The target is the immunity protein Imm1 from Plantactinospora, or possibly one domain of it: MVAVGWGSSRWRAVGDVAELDALLAGLAVISTGPQVVGLYPPRFLEPGFRPGGQPGLPSLQLGLGHPMRGFLYWAGPHPSLGYELELPSWPAEVERIEFDYGGDPITCGPKLASVTPGAVRDAALEYAATGLRPTRVHWRDS

The starting design is a 72-residue minibinder: SERLRREAEPVFFEATGGDPALARKLANGLMRRPDQADLYVHNAIAAIPGLTEAQKKEYRRRLKEVVAKMRQ

This is the structural model for those sequences.
């Protein structure tokens, strides 16, 4: 079970990997564009617990919905950024890309947006299965 | 860039309610992470206790302006 957060105050519990895959696929095509999606431990679903903004919990933030690039940020005891060694060329004529983060866009260059959309999906599904930092990408200290 | 740290530290000092050690730590963290600066700002502000949502939005705006200026 994984707590999924997106937008200003949208939250959903997902019980398995297939449910997460379907939710992320839907979020990736929302017409409002690329966005940050947070994956959090199930305790975020407990009555009275307010997810979001808690440092140090083993959680994964995703840059989701851009057709060429995404990002992976691990907010564990050792904060880290995911990357791939071989990537498609950075989009032509684009210096930076944006991901909406709760109504406040963040801008990302190639060193942050350093994974493919497929790697974002695969890492998210691994987190849903394990509750651990995904192994499907390389990680560098953040 | 030391300029990024010097310009961000006063904003963090205000946001932390006048905590000089935490302000320095947050500003140094931003200086060391220029390639994820906007994400860092968002997460750092979210972690400061006692801020209203309006305050968080305003401090993020001010810090993102500092970051954008250093890119030019």
């Amino acid at each position: 079970m994984v707590a999924v957060g997106w937008g200003s105050s949208r939250w959903r519990a997902v019980g398995d990997v297939a449910e997460l895959d379907a939710l992320l696929a839907g979020l990736a095509v929302i017409s409002t564009g690329p966005q940050v999606v947070g994956l959090y431990p199930p305790r975020f679903l407990e009555p009275g617990f307010r997810p979001g903004g808690q440092p140090g919990l083993p959680s994964l933030q995703l840059g989701l919905g851009h057709p060429m690039r995404g990002f992976l940020y691990w907010a564990g005891p050792h904060p880290s950024l995911g990357y791939e060694l071989e990537l498609p060329s950075w989009p032509a004529e684009v210096e930076r890309i944006e991901f909406d983060y709760g109504g406040d866009p963040i801008t990302c260059g190639p060193k942050l947006a350093s994974v493919t959309p497929g790697a974002v999906r695969d890492a998210a599904l691994e987190y849903a299965a394990t509750g651990l930092r995904p192994t499907r990408v390389h990680w560098r200290d953040s | 860039s030391e300029r990024l740290r010097r310009e961000a530290e006063p904003v963090f000092f205000e946001a932390t309610g006048g905590d000089p050690a935490l302000a320095r730590k947050l500003a140094n963290g931003l200086m060391r992470r220029p390639d994820q600066a906007d994400l860092y700002v968002h997460n750092a502000i979210a972690a400061i206790p006692g801020l209203t949502e309006a305050q968080k939005k305003e401090y993020r705006r001010r810090l993102k302006e500092v970051v954008a200026k250093m890119r030019q």

The site on the target combines strand residues, including Gln61, Phe71, Tyr73, Ile106 and Thr107, with loop residues such as Tyr101, Asp104 and Leu112. The binder faces it with its third and fourth helices and the loop preceding them. All structures and outcomes here are computed, so experiments might show otherwise. Each mutant is built on the best design so far, the incumbent, and compared with it.

The first mutation is Leu39→Tyr, in helix 3, where leucine packs against the target's Phe71, Tyr73, Tyr101, Ile106 and Leu112. The mutant comes out far behind in the prediction. No reliable pose emerges, perhaps because this largely nonpolar pocket cannot accommodate a bulky ring.

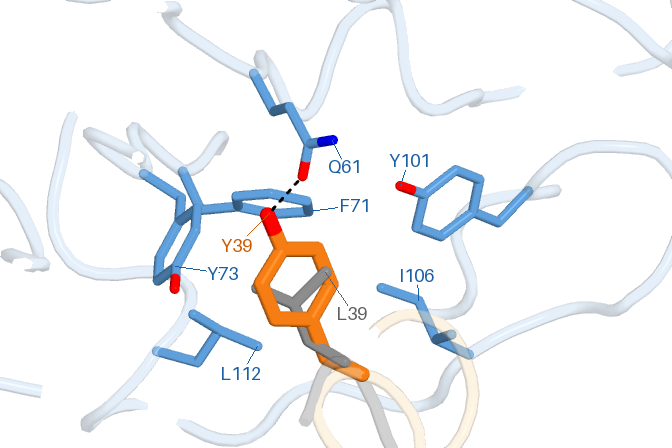
Leu39→Tyr near the target's Phe71, Tyr73 and Tyr101, with the old side chain gray, the new one orange and target residues blue. Dashes in these pictures mark polar contacts in a single prediction; the description keeps to bonds found in a majority of the models.

Asp35→Leu and Asp38→Arg come together. Asp35, in the loop, touches the target's Lys111 and forms a salt bridge with Arg140; Asp38, in helix 3, lies against Ile106 and hydrogen-bonds to Thr107. The prediction puts the pair far behind. The complex cannot be placed with confidence, and either the removed charge or the reversed one could be responsible.

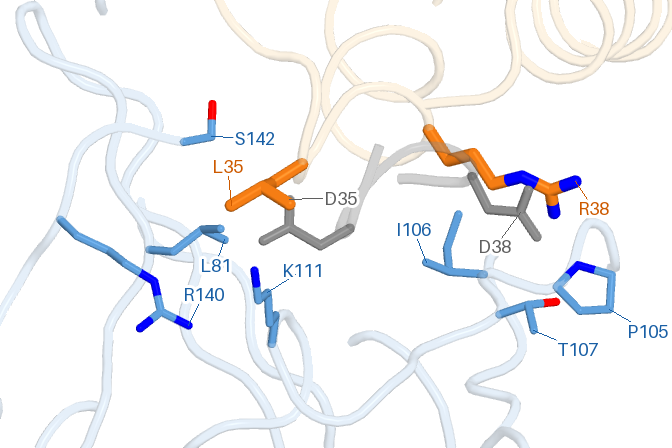
Asp35→Leu and Asp38→Arg with the target's Thr107, Lys111 and Arg140.

Asn43→Val is paired with Ala46→Leu, both in helix 3. Asn43 hydrogen-bonds to the target's Gln61 and Tyr101, while Ala46 only grazes Gly53. This mutant finishes far behind, without a dependable pose. Valine cannot make the amide's hydrogen bonds and leucine may crowd the surface, but the effects cannot be separated.

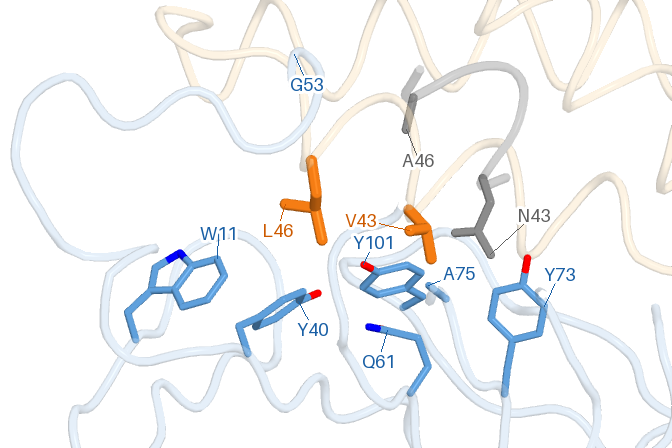
Asn43→Val and Ala46→Leu near the target's Gly53, Gln61 and Tyr101.

His42→Asn in helix 3 accompanies Arg71→Gly in helix 4. His42 rests on the target's Tyr101 and bonds to its backbone; Arg71 lies against the similarly charged Arg96. The mutant comes out behind. Asn42 still touches Tyr101 but bonds to the Asp104 backbone, and Gly71 makes no lasting contact. Lost packing or glycine's weakening of the helix may outweigh any relief from repulsion.

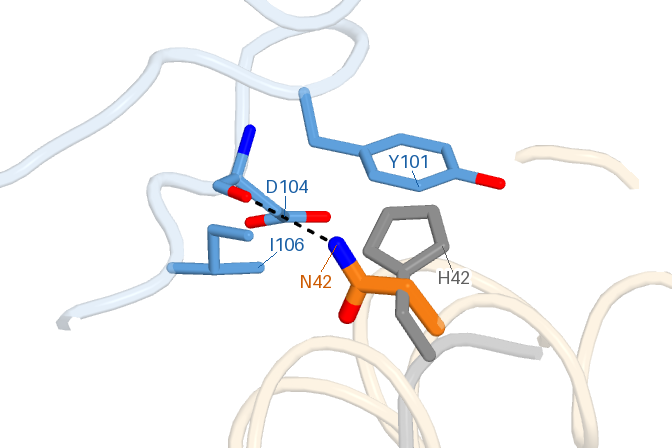
His42→Asn beside the target's Tyr101, Asp104 and Ile106.

Asn43→Phe replaces the amide that bonds to the target's Gln61 and Tyr101. In the prediction it falls behind. The binder adopts a different pose, with the ring against Phe71, Ile106, Cys108 and Leu112, suggesting that asparagine's directional bonds help set the original orientation.

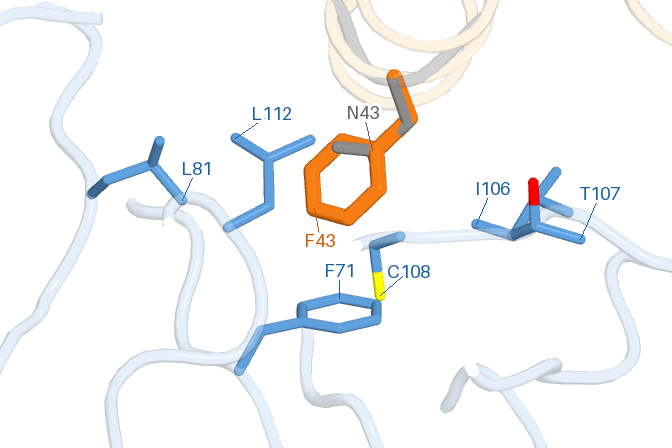
Asn43→Phe near the target's Phe71, Ile106 and Leu112, with the old binder overlaid on the new pose.

Pro10→Glu and Gln36→Asp are tested together. Pro10, in helix 1, has no persistent target contact; the loop residue Gln36 touches the target's Leu112 and hydrogen-bonds to Ser142. The pair comes out ahead and becomes the incumbent. Glu10 stays off the interface, while Asp36 packs against Leu81 and Leu112. The binder's His42 gains a bond to the target's Asp104 backbone, though Leu39 loses touch with Leu112 and Arg33 loses its bond to the Ser142 backbone. Either a reseated loop or a helix freed of proline could explain the gain.

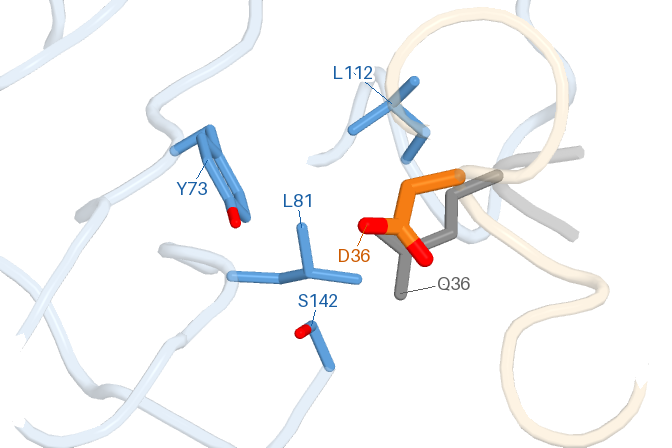
Gln36→Asp among the target's Leu81, Leu112 and Ser142.

Leu39→Ile alters the residue now packed against the target's Phe71, Tyr73, Tyr101 and Ile106. The prediction places it behind the incumbent. Isoleucine reaches Leu112 but loses Tyr101; the two side chains are equal in size, so branching nearer the backbone probably spoils the fit.

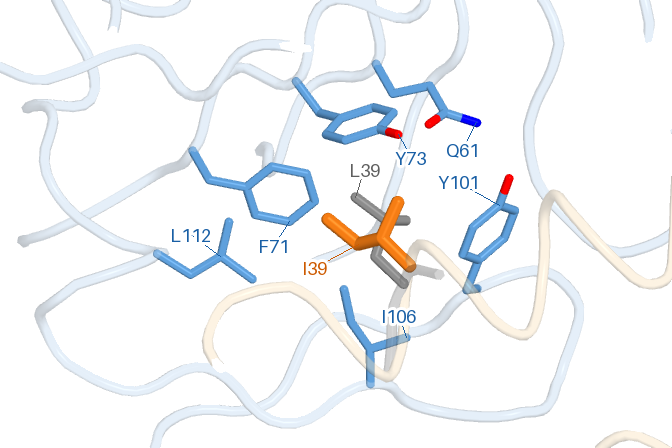
Leu39→Ile with the target's Phe71, Tyr101 and Leu112.

Leu39→Gln puts an amide where leucine meets those same aromatic rings and Ile106. It comes out far behind. No trustworthy pose is found, plausibly because burying a polar group here costs water contacts that the pocket does not repay.

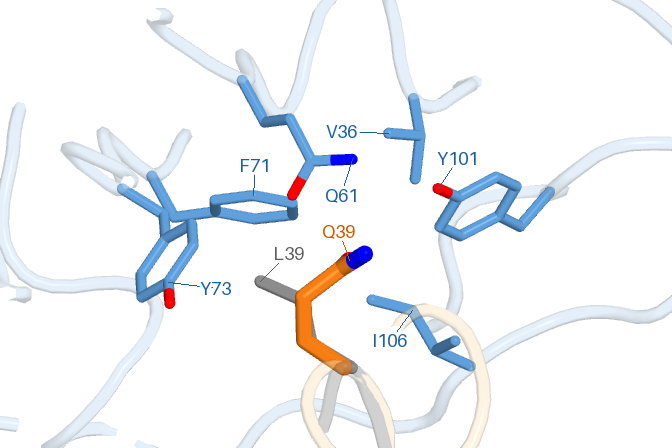
Leu39→Gln overlaid on the earlier pose, near the target's Phe71, Tyr73 and Ile106.

Leu39→Met offers that pocket a longer, unbranched chain. This mutant ends up behind. Methionine keeps leucine's partners and adds the target's Val36 and Gln61, so extra contact alone is not enough. Immobilizing a more flexible chain may be the cost.

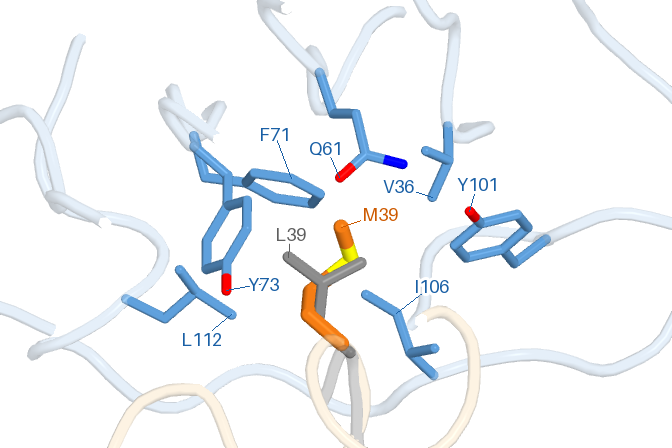
Leu39→Met among the target's Val36, Gln61, Phe71 and Tyr101.

Glu10→Ala changes a helix 1 residue with no regular target partner. The prediction is about level, and the incumbent stays. Alanine also sits off the interface, which suggests that the earlier gain did not depend on glutamate itself, although removing proline may still have mattered.

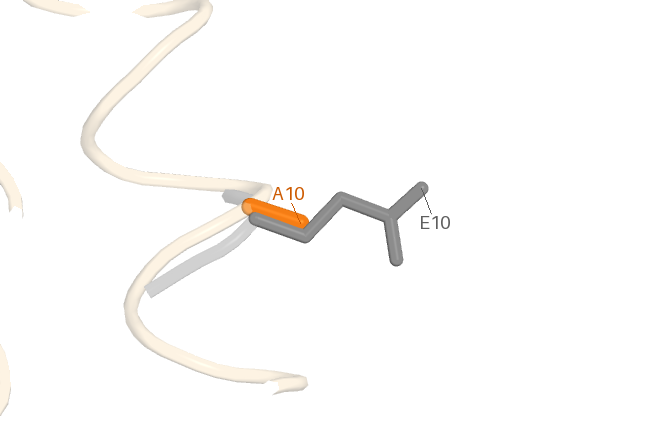
Glu10→Ala, with no target residue close enough to draw.

Arg60→His and Arg71→Gln both lie in helix 4. Arg60 forms a salt bridge with the target's Asp104; Arg71 touches Arg96 and, in this incumbent, bonds to Thr107. Together they come out far behind. The pose is uncertain, and although short, mostly neutral histidine is a poor substitute in a salt bridge, neither mutation is isolated.

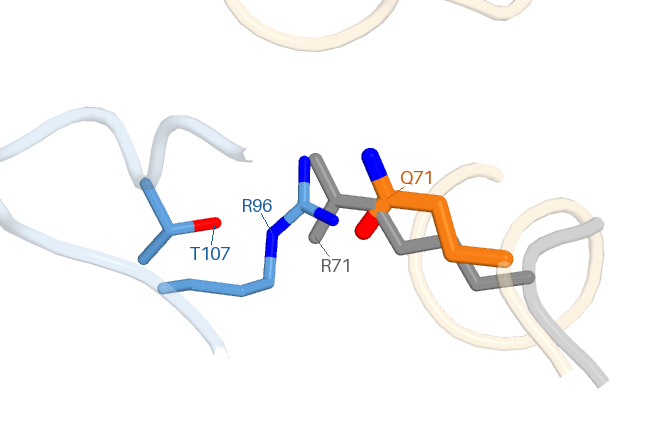
Arg71→Gln overlaid on the earlier pose, beside the target's Arg96 and Thr107.

Phe13→Arg replaces a helix 1 residue that makes no sustained target contact. The mutant moves ahead in the prediction and is carried forward. Arginine makes none either, and the binder's Ala47 loses a contact with the target's Gly52, so the contacts do not explain the gain.

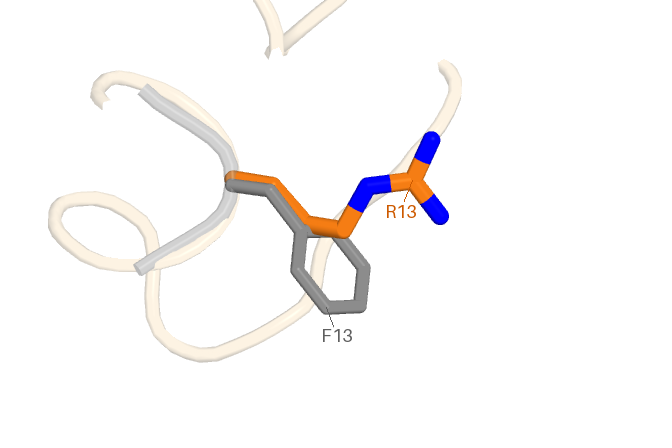
Phe13→Arg, with no target residue near enough to show.

Gly50→Glu changes a binder loop residue that just brushes the target's Arg50. It comes out roughly even and is not kept. Despite the opposite charges, glutamate forms no stable contact; proximity does not guarantee a salt bridge.

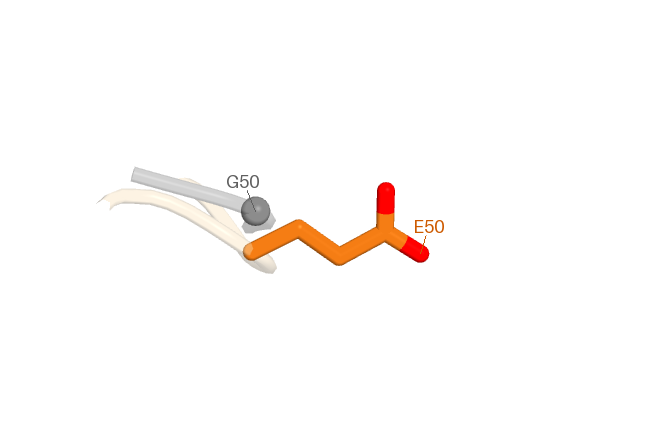
Gly50→Glu, with no target residue within drawing range.

Arg60→Tyr exchanges the salt-bridge partner of the target's Asp104 for a neutral ring. The prediction leaves this mutant far behind, with no convincing pose. Because the mutation stands alone, it points to Arg60 as an anchor, probably through its charge and reach.

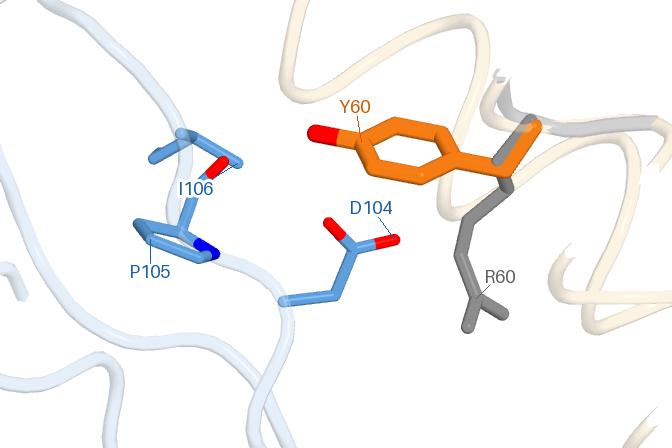
Arg60→Tyr overlaid on the earlier pose, near the target's Asp104 and Pro105.

Arg33→Ile alters a loop residue that touches and hydrogen-bonds to the target's Ser142. It lands far behind. Isoleucine holds no target contact, the binder's Asp35 loses its salt bridge to Arg140, and Asp36 leaves Leu81. The disturbance seems to spread along the loop.

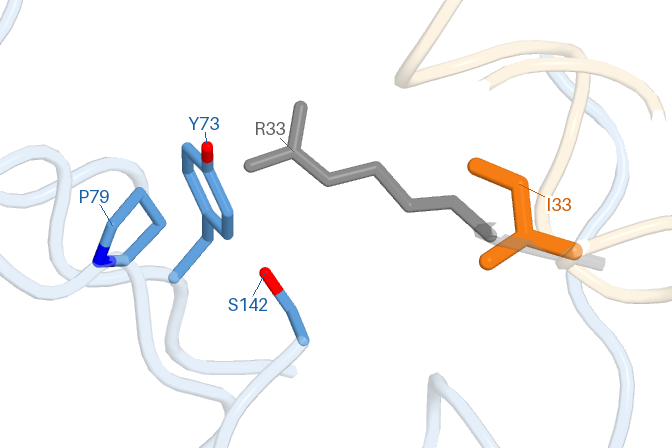
Arg33→Ile near the target's Tyr73, Pro79 and Ser142.

Leu39→Phe places a ring where leucine contacts the target's Phe71, Tyr73, Tyr101 and Ile106. The mutant comes out far behind in the prediction. The pose shifts, the ring trades Tyr101 for Leu81, and the binder's Asp38 loses its bond to the Thr107 backbone. As with tyrosine, bulk is the likely problem.

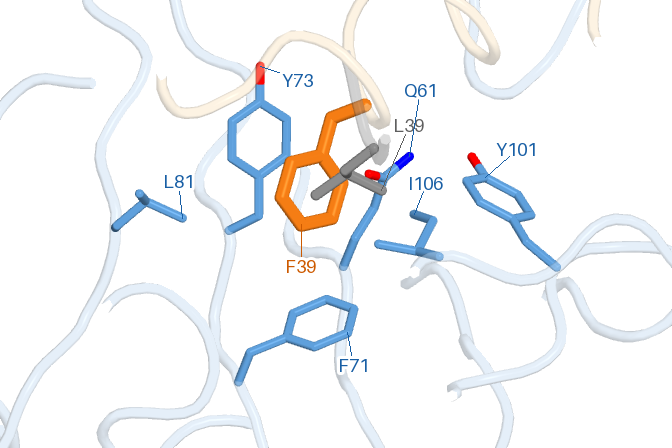
Leu39→Phe among the target's Phe71, Tyr73, Leu81 and Tyr101.

Pro49→Leu is combined with Arg60→Ala. The loop proline scarcely reaches the target's Arg50, while Arg60 pairs with Asp104. Far behind is where the prediction puts them, with no settled pose. Losing the salt bridge would fit the Tyr60 result, though the loop mutation may contribute.

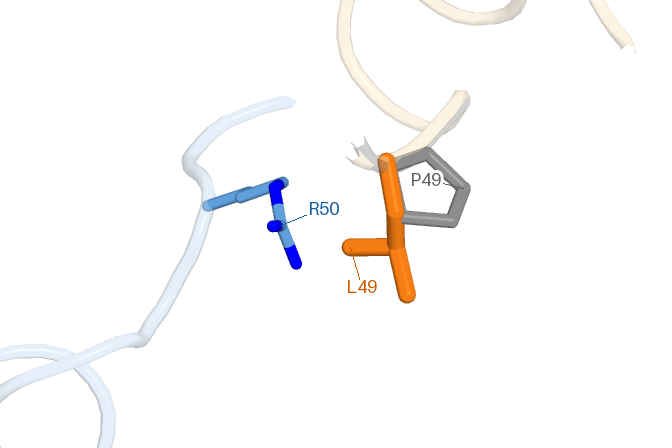
Pro49→Leu overlaid on the earlier pose, beside the target's Arg50.

Asp38→Glu lengthens the helix 3 residue that lies against the target's Ile106 and bonds to both the backbone and side chain of Thr107. It comes out ahead, becoming the incumbent. Glutamate retains these interactions and also packs against Thr107. The extra methylene probably improves the reach, and glutamate generally suits helices better.

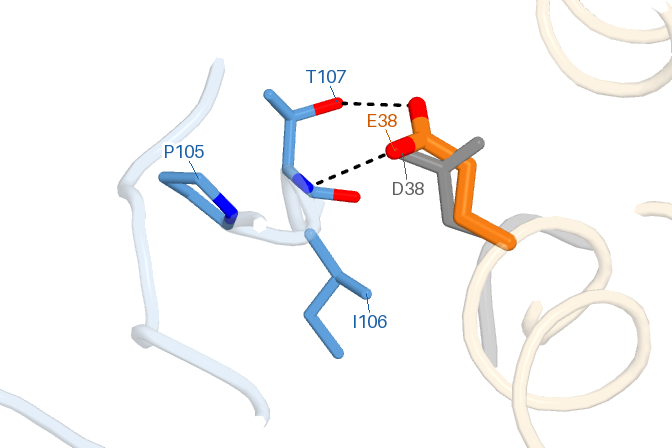
Asp38→Glu with the target's Pro105, Ile106 and Thr107.

Arg33→His comes with Glu38→Asp. Arg33 now only skims the target's Tyr73, Pro79 and Ser142, while Glu38 engages Ile106 and Thr107. The pair falls far behind in the prediction. His33 touches Ser142 and bonds to its backbone, but Asp38 gives up the Thr107 packing and the binder's Arg60 packs less against Asp104. The reversal undoes the preceding gain, and so large a drop suggests that histidine also does harm.

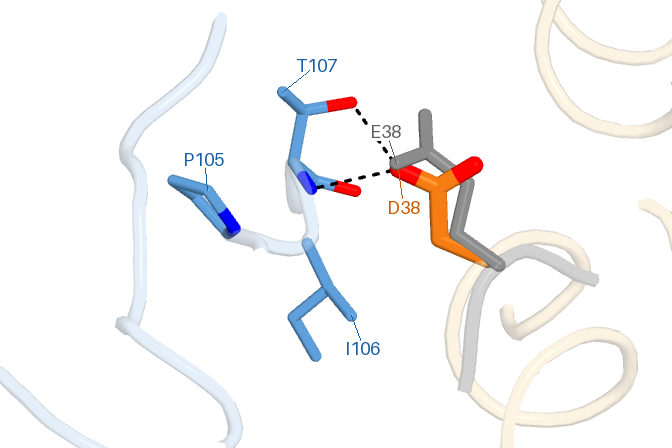
Glu38→Asp beside the target's Ile106 and Thr107.

The best design carries Pro10→Glu, Phe13→Arg, Gln36→Asp and Asp38→Glu. It comes out far ahead of the start in the prediction, with a confidently modelled interface. Its sequence is: SERLRREAEEVFREATGGDPALARKLANGLMRRPDDAELYVHNAIAAIPGLTEAQKKEYRRRLKEVVAKMRQ

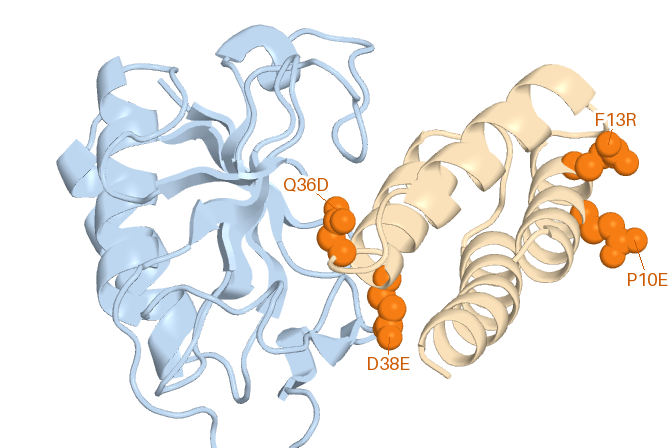
The final complex, with the target pale blue, the binder pale orange and side chains that differ from the start as orange spheres.

Against this target, the predictions favor leucine at binder position 39, seated among the target's Phe71, Tyr73, Tyr101 and Ile106. Other nonpolar chains such as isoleucine and methionine fall behind, and aromatic rings or an amide fall far behind. Around this center they favor matched polar groups: Arg60 for the target's Asp104, Asn43 for Gln61 and Tyr101, and Glu38 for Thr107.

The binder's Asp35, paired with the target's Arg140, and His42, against Tyr101, look worth keeping, though neither was changed alone. The same caution applies to Asp36 and Arg71, while Lys64, which meets the target's Asp104 and Pro105, is untested. Arginine is preferred at position 33 despite its slight final contact, and at position 13 away from the interface. The predictions argue against removing the positive charge at 60, making 33 or 43 hydrophobic, or enlarging 39 in pursuit of more contact.